# Changing a nanobody against a YolD-like protein

The target is a YolD-like family protein from Rummeliibacillus.

Target sequence: MPLGFPKPKRVKKSAKHPDRDEFDLEELAMTLNEAMNTNKTYSFAIFIQDEPIVGKVTKMDPNTKLITIQRYGEIFKAHFLDILKVNSYEG

Starting nanobody, numbered sequentially along the chain: QVQLVESGGGLVQPGGSLRLSCVASGFISNTLFMNWFRQAPGKEREFVAGVFVQLEFTYYADSVKGRFTVSRDDAKNTVYLQMNSLKPEDTGVYYCKRTFSDGGSELWGQGTQVTVSS

Computed backbone of the complex, before any changes:
Amino acid sequence: MPLGFPKPKRVKKSAKHPDRDEFDLEELAMTLNEAMNTNKTYSFAIFIQDEPIVGKVTKMDPNTKLITIQRYGEIFKAHFLDILKVNSYEG
Amino acid sequence: QVQLVESGGGLVQPGGSLRLSCVASGFISNTLFMNWFRQAPGKEREFVAGVFVQLEFTYYADSVKGRFTVSRDDAKNTVYLQMNSLKPEDTGVYYCKRTFSDGGSELWGQGTQVTVSS
Repeated sequence: MPLGFPKPKRVKKSAKHPDRDEFDLEELAMTLNEAMNTNKTYSFAIFIQDEPIVGKVTKMDPNTKLITIQRYGEIFKAHFLDILKVNSYEG
Repeated sequence: QVQLVESGGGLVQPGGSLRLSCVASGFISNTLFMNWFRQAPGKEREFVAGVFVQLEFTYYADSVKGRFTVSRDDAKNTVYLQMNSLKPEDTGVYYCKRTFSDGGSELWGQGTQVTVSS
């Protein structure tokens, strides 16, 4: 059997952020603040991405608006406006 | 013990400008959001503009984008709403609101009247 390396999954990109409800942004910010302060693992639904990103919030950058989500040494960065939903992770 | 007090409202002609202030008295170390809402007579209170404090991220209702700007002076415990190119539709009582990180408790000001009329 030939051995091959799997190709990386294609990450979908968008040139703009989705339209957002201001009350949803308030709820998101409350959840991100809790996530940053409690060292809990959350599941993040990200605009355009097919699968949720699971991890802990380790940084929020006020200049770039990027939220850093980390799990087991893997690092994913998402713009605040692209985080559509955050759920507790029970895994 | 902590109070929010809005000021800067008044009567202005269409196209004019006003700057609202919201001053917090007392200790407010755990603020998550600083938001402005407004309520016109006979209508529900509606979101206008706000800031997520930790990210310094401002956001606006579509009806005010490009005309209104939120800013802060943390040394004075004050949030501002600069309102430019005012329209009669902007008439209402403007409220500031703070949401806190202690589980989302909130505090409202008493409101300041803005009237845009020729």

All structures and binding outcomes here are computational estimates, and none has been measured.

## 1. F33H, F52Y and F57Q

This variant changed three binder phenylalanines. F33 in CDR1 lay against target L25, E26 and A29, while in CDR2, F52 touched A29 and F80, and F57 touched K65, F80 and L81. The combination was predicted to impair binding severely, and the starting design remained the parent. No reliable pose emerged. Adding polar groups to three largely nonpolar contacts probably cost too much, though no single change could be blamed.

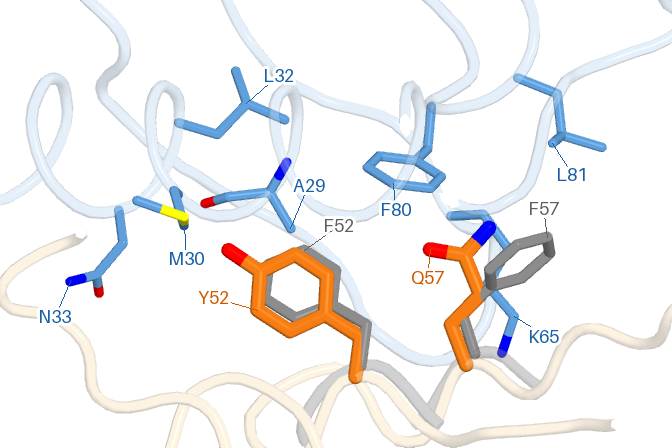
F52Y and F57Q overlaid on the parent's pose near target A29, K65, F80 and L81, with old side chains gray, new ones orange and target residues blue. Here and below, any dashes link polar atoms that lie close in one sampled model; only those that persist from model to model count as bonds in the text.

## 2. L32F

Binder L32, in CDR1, rested on A29 and M30 of a target helix. Phenylalanine there underperformed in silico and was not kept. The complex was too uncertain to assign contacts, but a rigid ring may have fitted the helix surface less well than leucine.

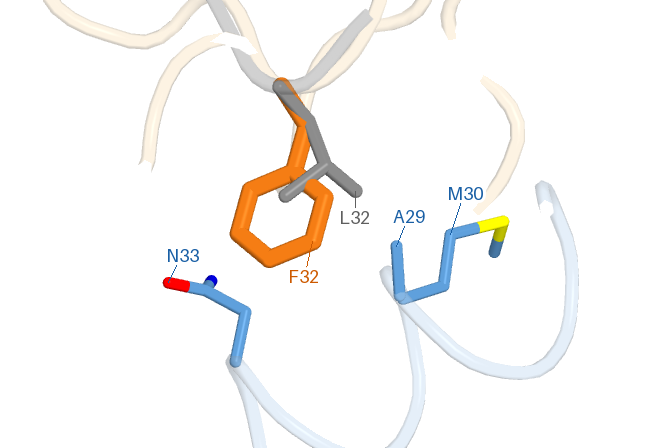
L32F overlaid on the parent's pose beside target A29, M30 and N33.

## 3. F33M, N35P and F52R

Binder F33 and F52 both touched target A29, and N35 in CDR1 hydrogen-bonded to target E26. Changing all three was computed to be highly unfavorable. The variant had no dependable pose. Proline could not have reproduced the asparagine's hydrogen bond, and arginine brought charge to a nonpolar site, so either may have contributed.

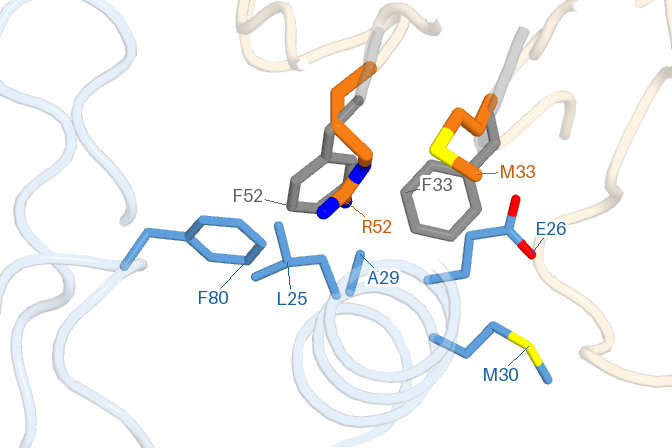
F52R and F33M overlaid on the parent's pose near target L25, E26, A29, M30 and F80.

## 4. L55W

In CDR2, L55 nestled against target M60, I67 and F80, and its backbone hydrogen-bonded to K65. The tryptophan variant was expected to be a weaker binder, so leucine stayed. Its placement was unresolved. The indole was plausibly too large for this hydrophobic patch.

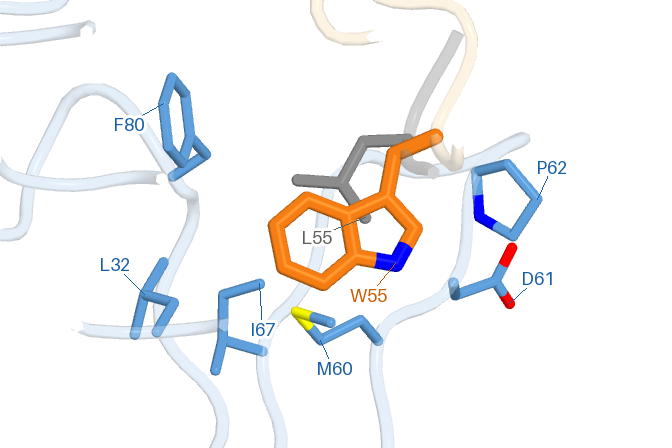
L55W overlaid on the parent's pose among target M60, P62, I67 and F80.

## 5. L32R

Binder L32, the contact with target A29 and M30, next became arginine. This was predicted to impair binding, and the model gave no trustworthy arrangement. Taken with the phenylalanine result, it suggested that a compact aliphatic residue suited this spot better than a bulky or charged one.

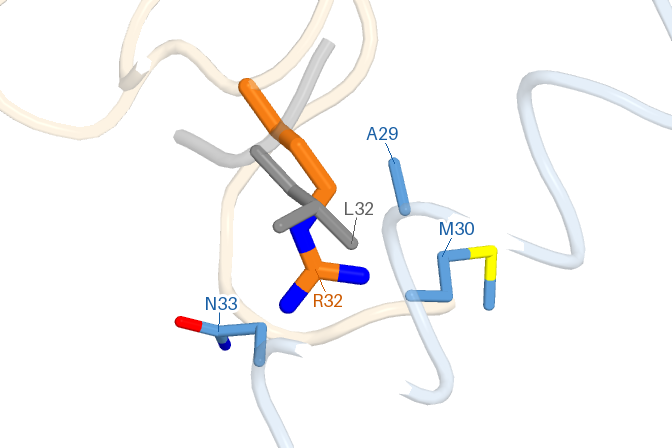
L32R beside target A29, M30 and N33.

## 6. L55I, F57S and K97Q

Binder L55 and F57 both contacted target F80, while K97 in CDR3 formed a salt bridge with target E26. The triple variant underperformed badly in silico and could not be placed with confidence. It reshaped one hydrophobic side chain, removed a ring and neutralized a charge, and those effects could not be separated.

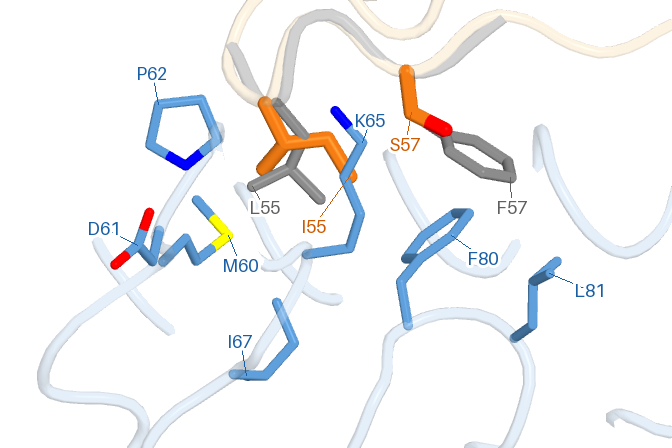
L55I and F57S overlaid on the parent's pose near target M60, K65, I67, F80 and L81.

## 7. F33L, L55T and G104T

Binder F33 lay along the target helix at L25, E26 and A29, L55 met M60, I67 and F80, and G104 in CDR3 only grazed M30. Together the changes were computed to be unfavorable, and the parent stood. No convincing pose was found. Threonine may have been too short and polar for position 55, although the other changes were not tested apart from it here.

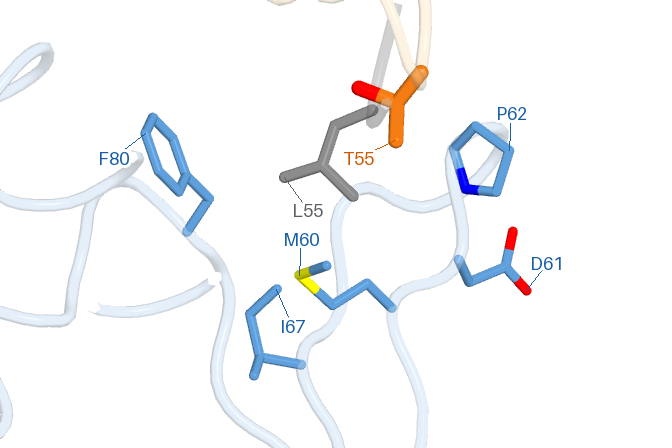
L55T overlaid on the parent's pose near target M60, I67 and F80.

## 8. F33Y, L55Q and Y59W

Here F33 beside the target helix and L55 on the M60 patch changed along with Y59, a CDR2 residue touching target L25. A much weaker binder was expected. Without a settled pose the cause stayed open, but an amide on the hydrophobic patch and extra bulk near the helix were both plausible liabilities.

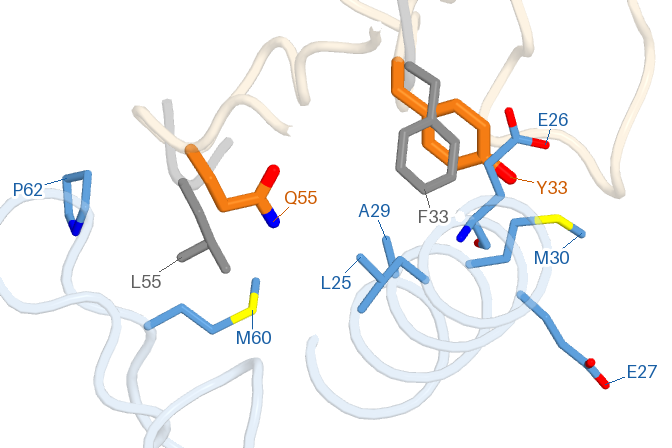
L55Q and F33Y overlaid on the parent's pose near target L25, E26, A29, M30 and M60.

## 9. F57D

The ring of binder F57 spanned target K65, F80 and L81. Aspartate alone was predicted to impair binding greatly, and the binding mode became indeterminate. A nearby lysine might seem to invite an acid, but a short carboxylate probably could not replace the nonpolar surface offered to F80 and L81.

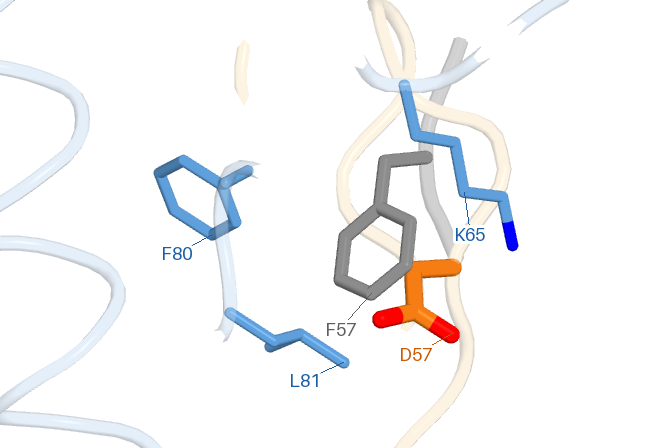
F57D beside target K65, F80 and L81.

## 10. L55I, Y59G and G104P

Binder L55 sat against target M60, I67 and F80, Y59 touched L25, and G104 brushed M30. This variant fell far short of the parent in silico and yielded no firm pose. Glycine removed the tyrosine side chain, proline constrained CDR3 and isoleucine moved a branch closer to the backbone. Any of these could have mattered.

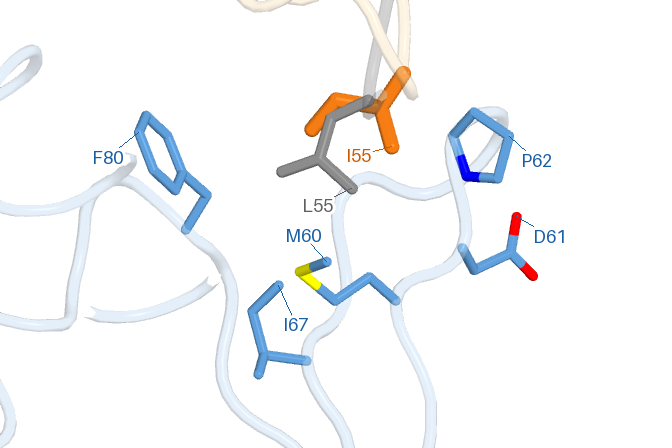
L55I overlaid on the parent's pose near target M60, I67 and F80.

## 11. F52L

Binder F52 lay between target A29 and F80. Leucine in its place was predicted to improve binding greatly, and this variant became the parent.

L52 kept both contacts and added target L25 and E26. Its neighbors adjusted too: binder F33 traded A29 for M30, Q54 reached M60, and F57 traded K65 for L25. The smaller, still hydrophobic side chain may have relieved crowding beside F33 and let the loops settle against the helix.

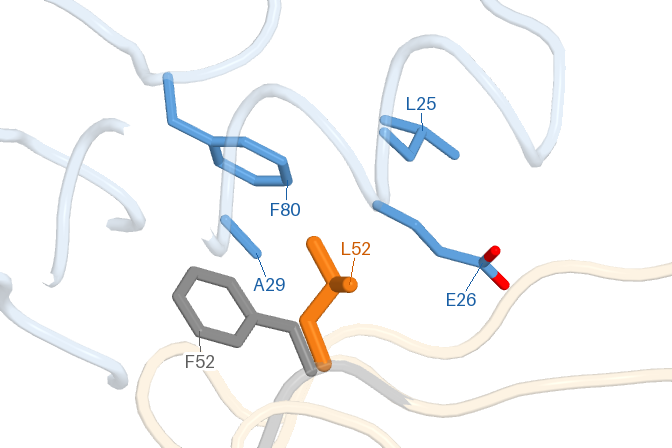
F52L among target L25, E26, A29 and F80.

## 12. F33L, L52F and E56D

In the new parent, F33 touched target E26 and M30, and L52 touched L25, E26, A29 and F80. E56 in CDR2 lay against P62, with a backbone hydrogen bond to K65. The variant outperformed this parent in silico, and all three changes were carried forward.

L33 touched only E26, while the restored F52 met A29, M60 and F80. D56 lost P62 but kept the backbone bond. Binder L55 gained D61 and K65, and F57 returned from L25 to K65. Positions 33 and 52 may work best with one leucine and one phenylalanine, although E56D could also have contributed. F33L had appeared in the unfavorable seventh variant, so its partners evidently mattered.

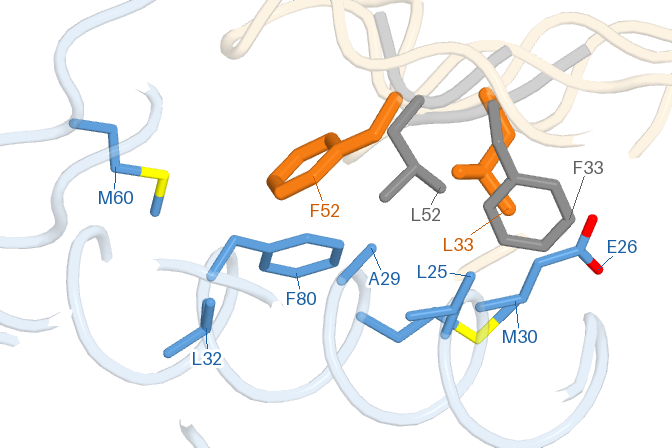
L52F and F33L near target E26, A29, M30, M60 and F80.

## 13. L33F, F52H and Y59D

Binder L33 touched target E26, and F52 touched A29, M60 and F80. Y59 now lay along E22, L25 and E26, hydrogen-bonding to the last. The three changes were computed to be strongly unfavorable and were dropped. No credible pose remained. Aspartate near two target glutamates probably introduced repulsion, and histidine may have been too polar for position 52.

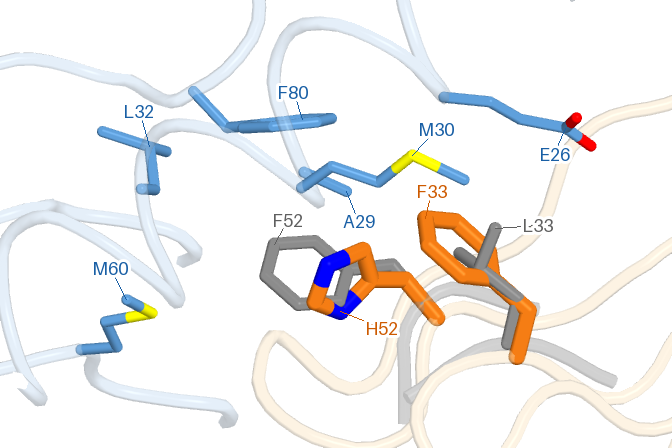
L33F and F52H overlaid on the parent's pose near target E26, A29, M60 and F80.

## 14. F57M

Binder F57 again covered target K65, F80 and L81. With methionine there, the design was expected to be a far weaker binder. M57 still reached F80 and L81 but lost K65. Hydrophobicity alone was apparently insufficient, perhaps because a flexible chain could not match the ring's broad, flat face.

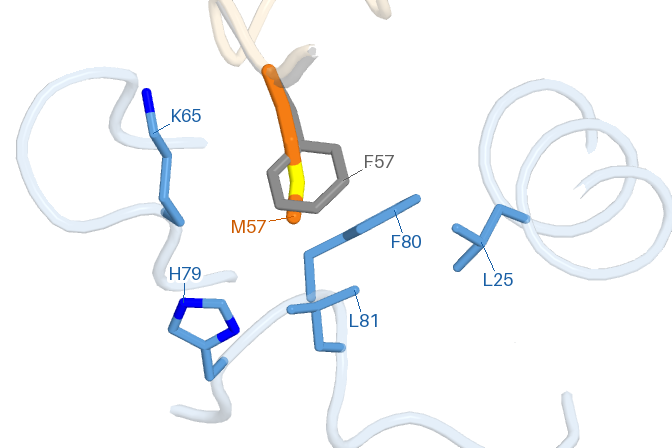
F57M near target L25, K65, F80 and L81.

## 15. F57L, D102V and S105A

F57, the contact with target K65, F80 and L81, changed along with two CDR3 residues that had no consistent target contact. The variant underperformed in silico, leaving the parent in place. L57 retained K65 and F80 but missed L81, and V102 and A105 made no lasting contacts. Reduced coverage at 57 was the likeliest explanation, though indirect CDR3 effects could not be excluded.

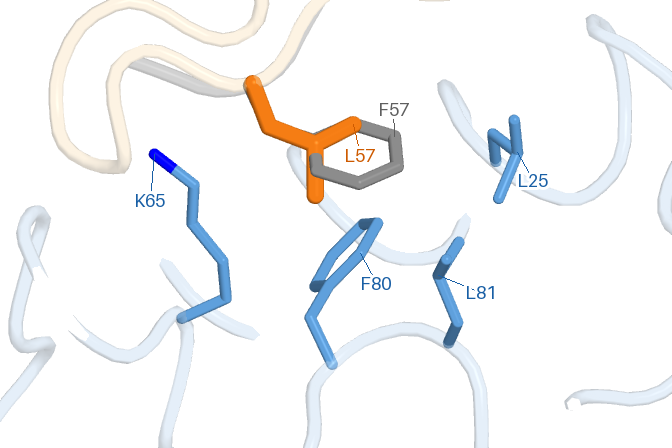
F57L near target L25, K65, F80 and L81.

## 16. F57S

Serine alone replaced the F57 ring that bridged target K65, F80 and L81. The change was predicted to impair binding sharply and was not retained.

S57 touched only F80. Binder N35 and Y59 lost their hydrogen bonds to target E26, and L55 lost D61. Binder L32 gained A29 and K97 formed a salt bridge with E26, but binder E106 also approached that like-charged glutamate. The ring seemed to have helped position the wider interface.

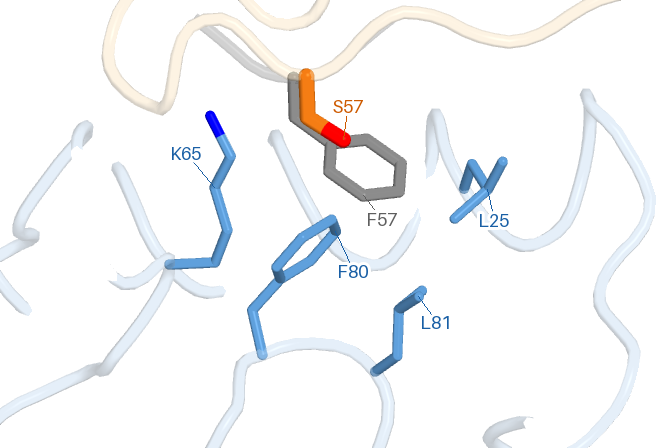
F57S near target L25, K65, F80 and L81.

## The final design

The twelfth variant was the best overall. It differed from the start only by F33L and E56D, had a confidently modelled interface, and was expected to be a much stronger binder.

Final sequence: QVQLVESGGGLVQPGGSLRLSCVASGFISNTLLMNWFRQAPGKEREFVAGVFVQLDFTYYADSVKGRFTVSRDDAKNTVYLQMNSLKPEDTGVYYCKRTFSDGGSELWGQGTQVTVSS

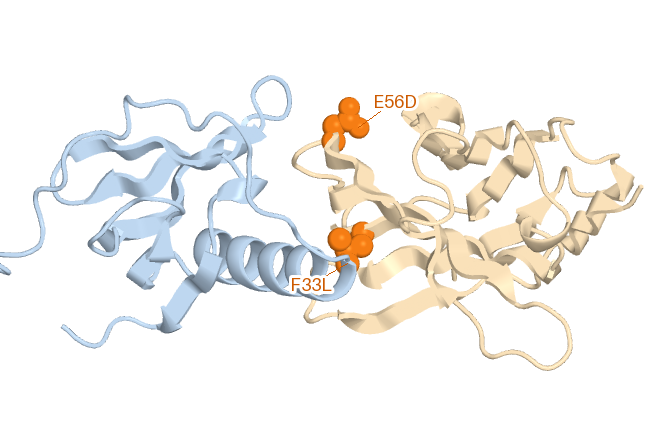
The final complex, with the target pale blue, the binder pale orange and the side chains that differ from the start as orange spheres.

## What this target wants

The predictions favored hydrophobic CDR2 side chains gathered around target F80. Phenylalanine at binder 57, spanning K65, F80 and L81, had the clearest support, since every variant replacing it fared worse. Leucine was preferred at 55, against M60 and I67, with the backbone of 55 and 56 bonding to K65. Position 52 did well as leucine or phenylalanine, apparently best when 33 held the other.

Along the target helix, the models favored binder L32 against M30 and N33, with N35 and Y59 hydrogen-bonding to E26. Framework F47 against E22 and a backbone bond from S101 to N33 also featured, but neither residue was varied.

The predictions argued against bulk at 32 or 55 and against losing the ring at 57. More tentatively, because the evidence came from combined changes, they disfavored polar residues at 52 or 55 and an acid facing target E22 and E26.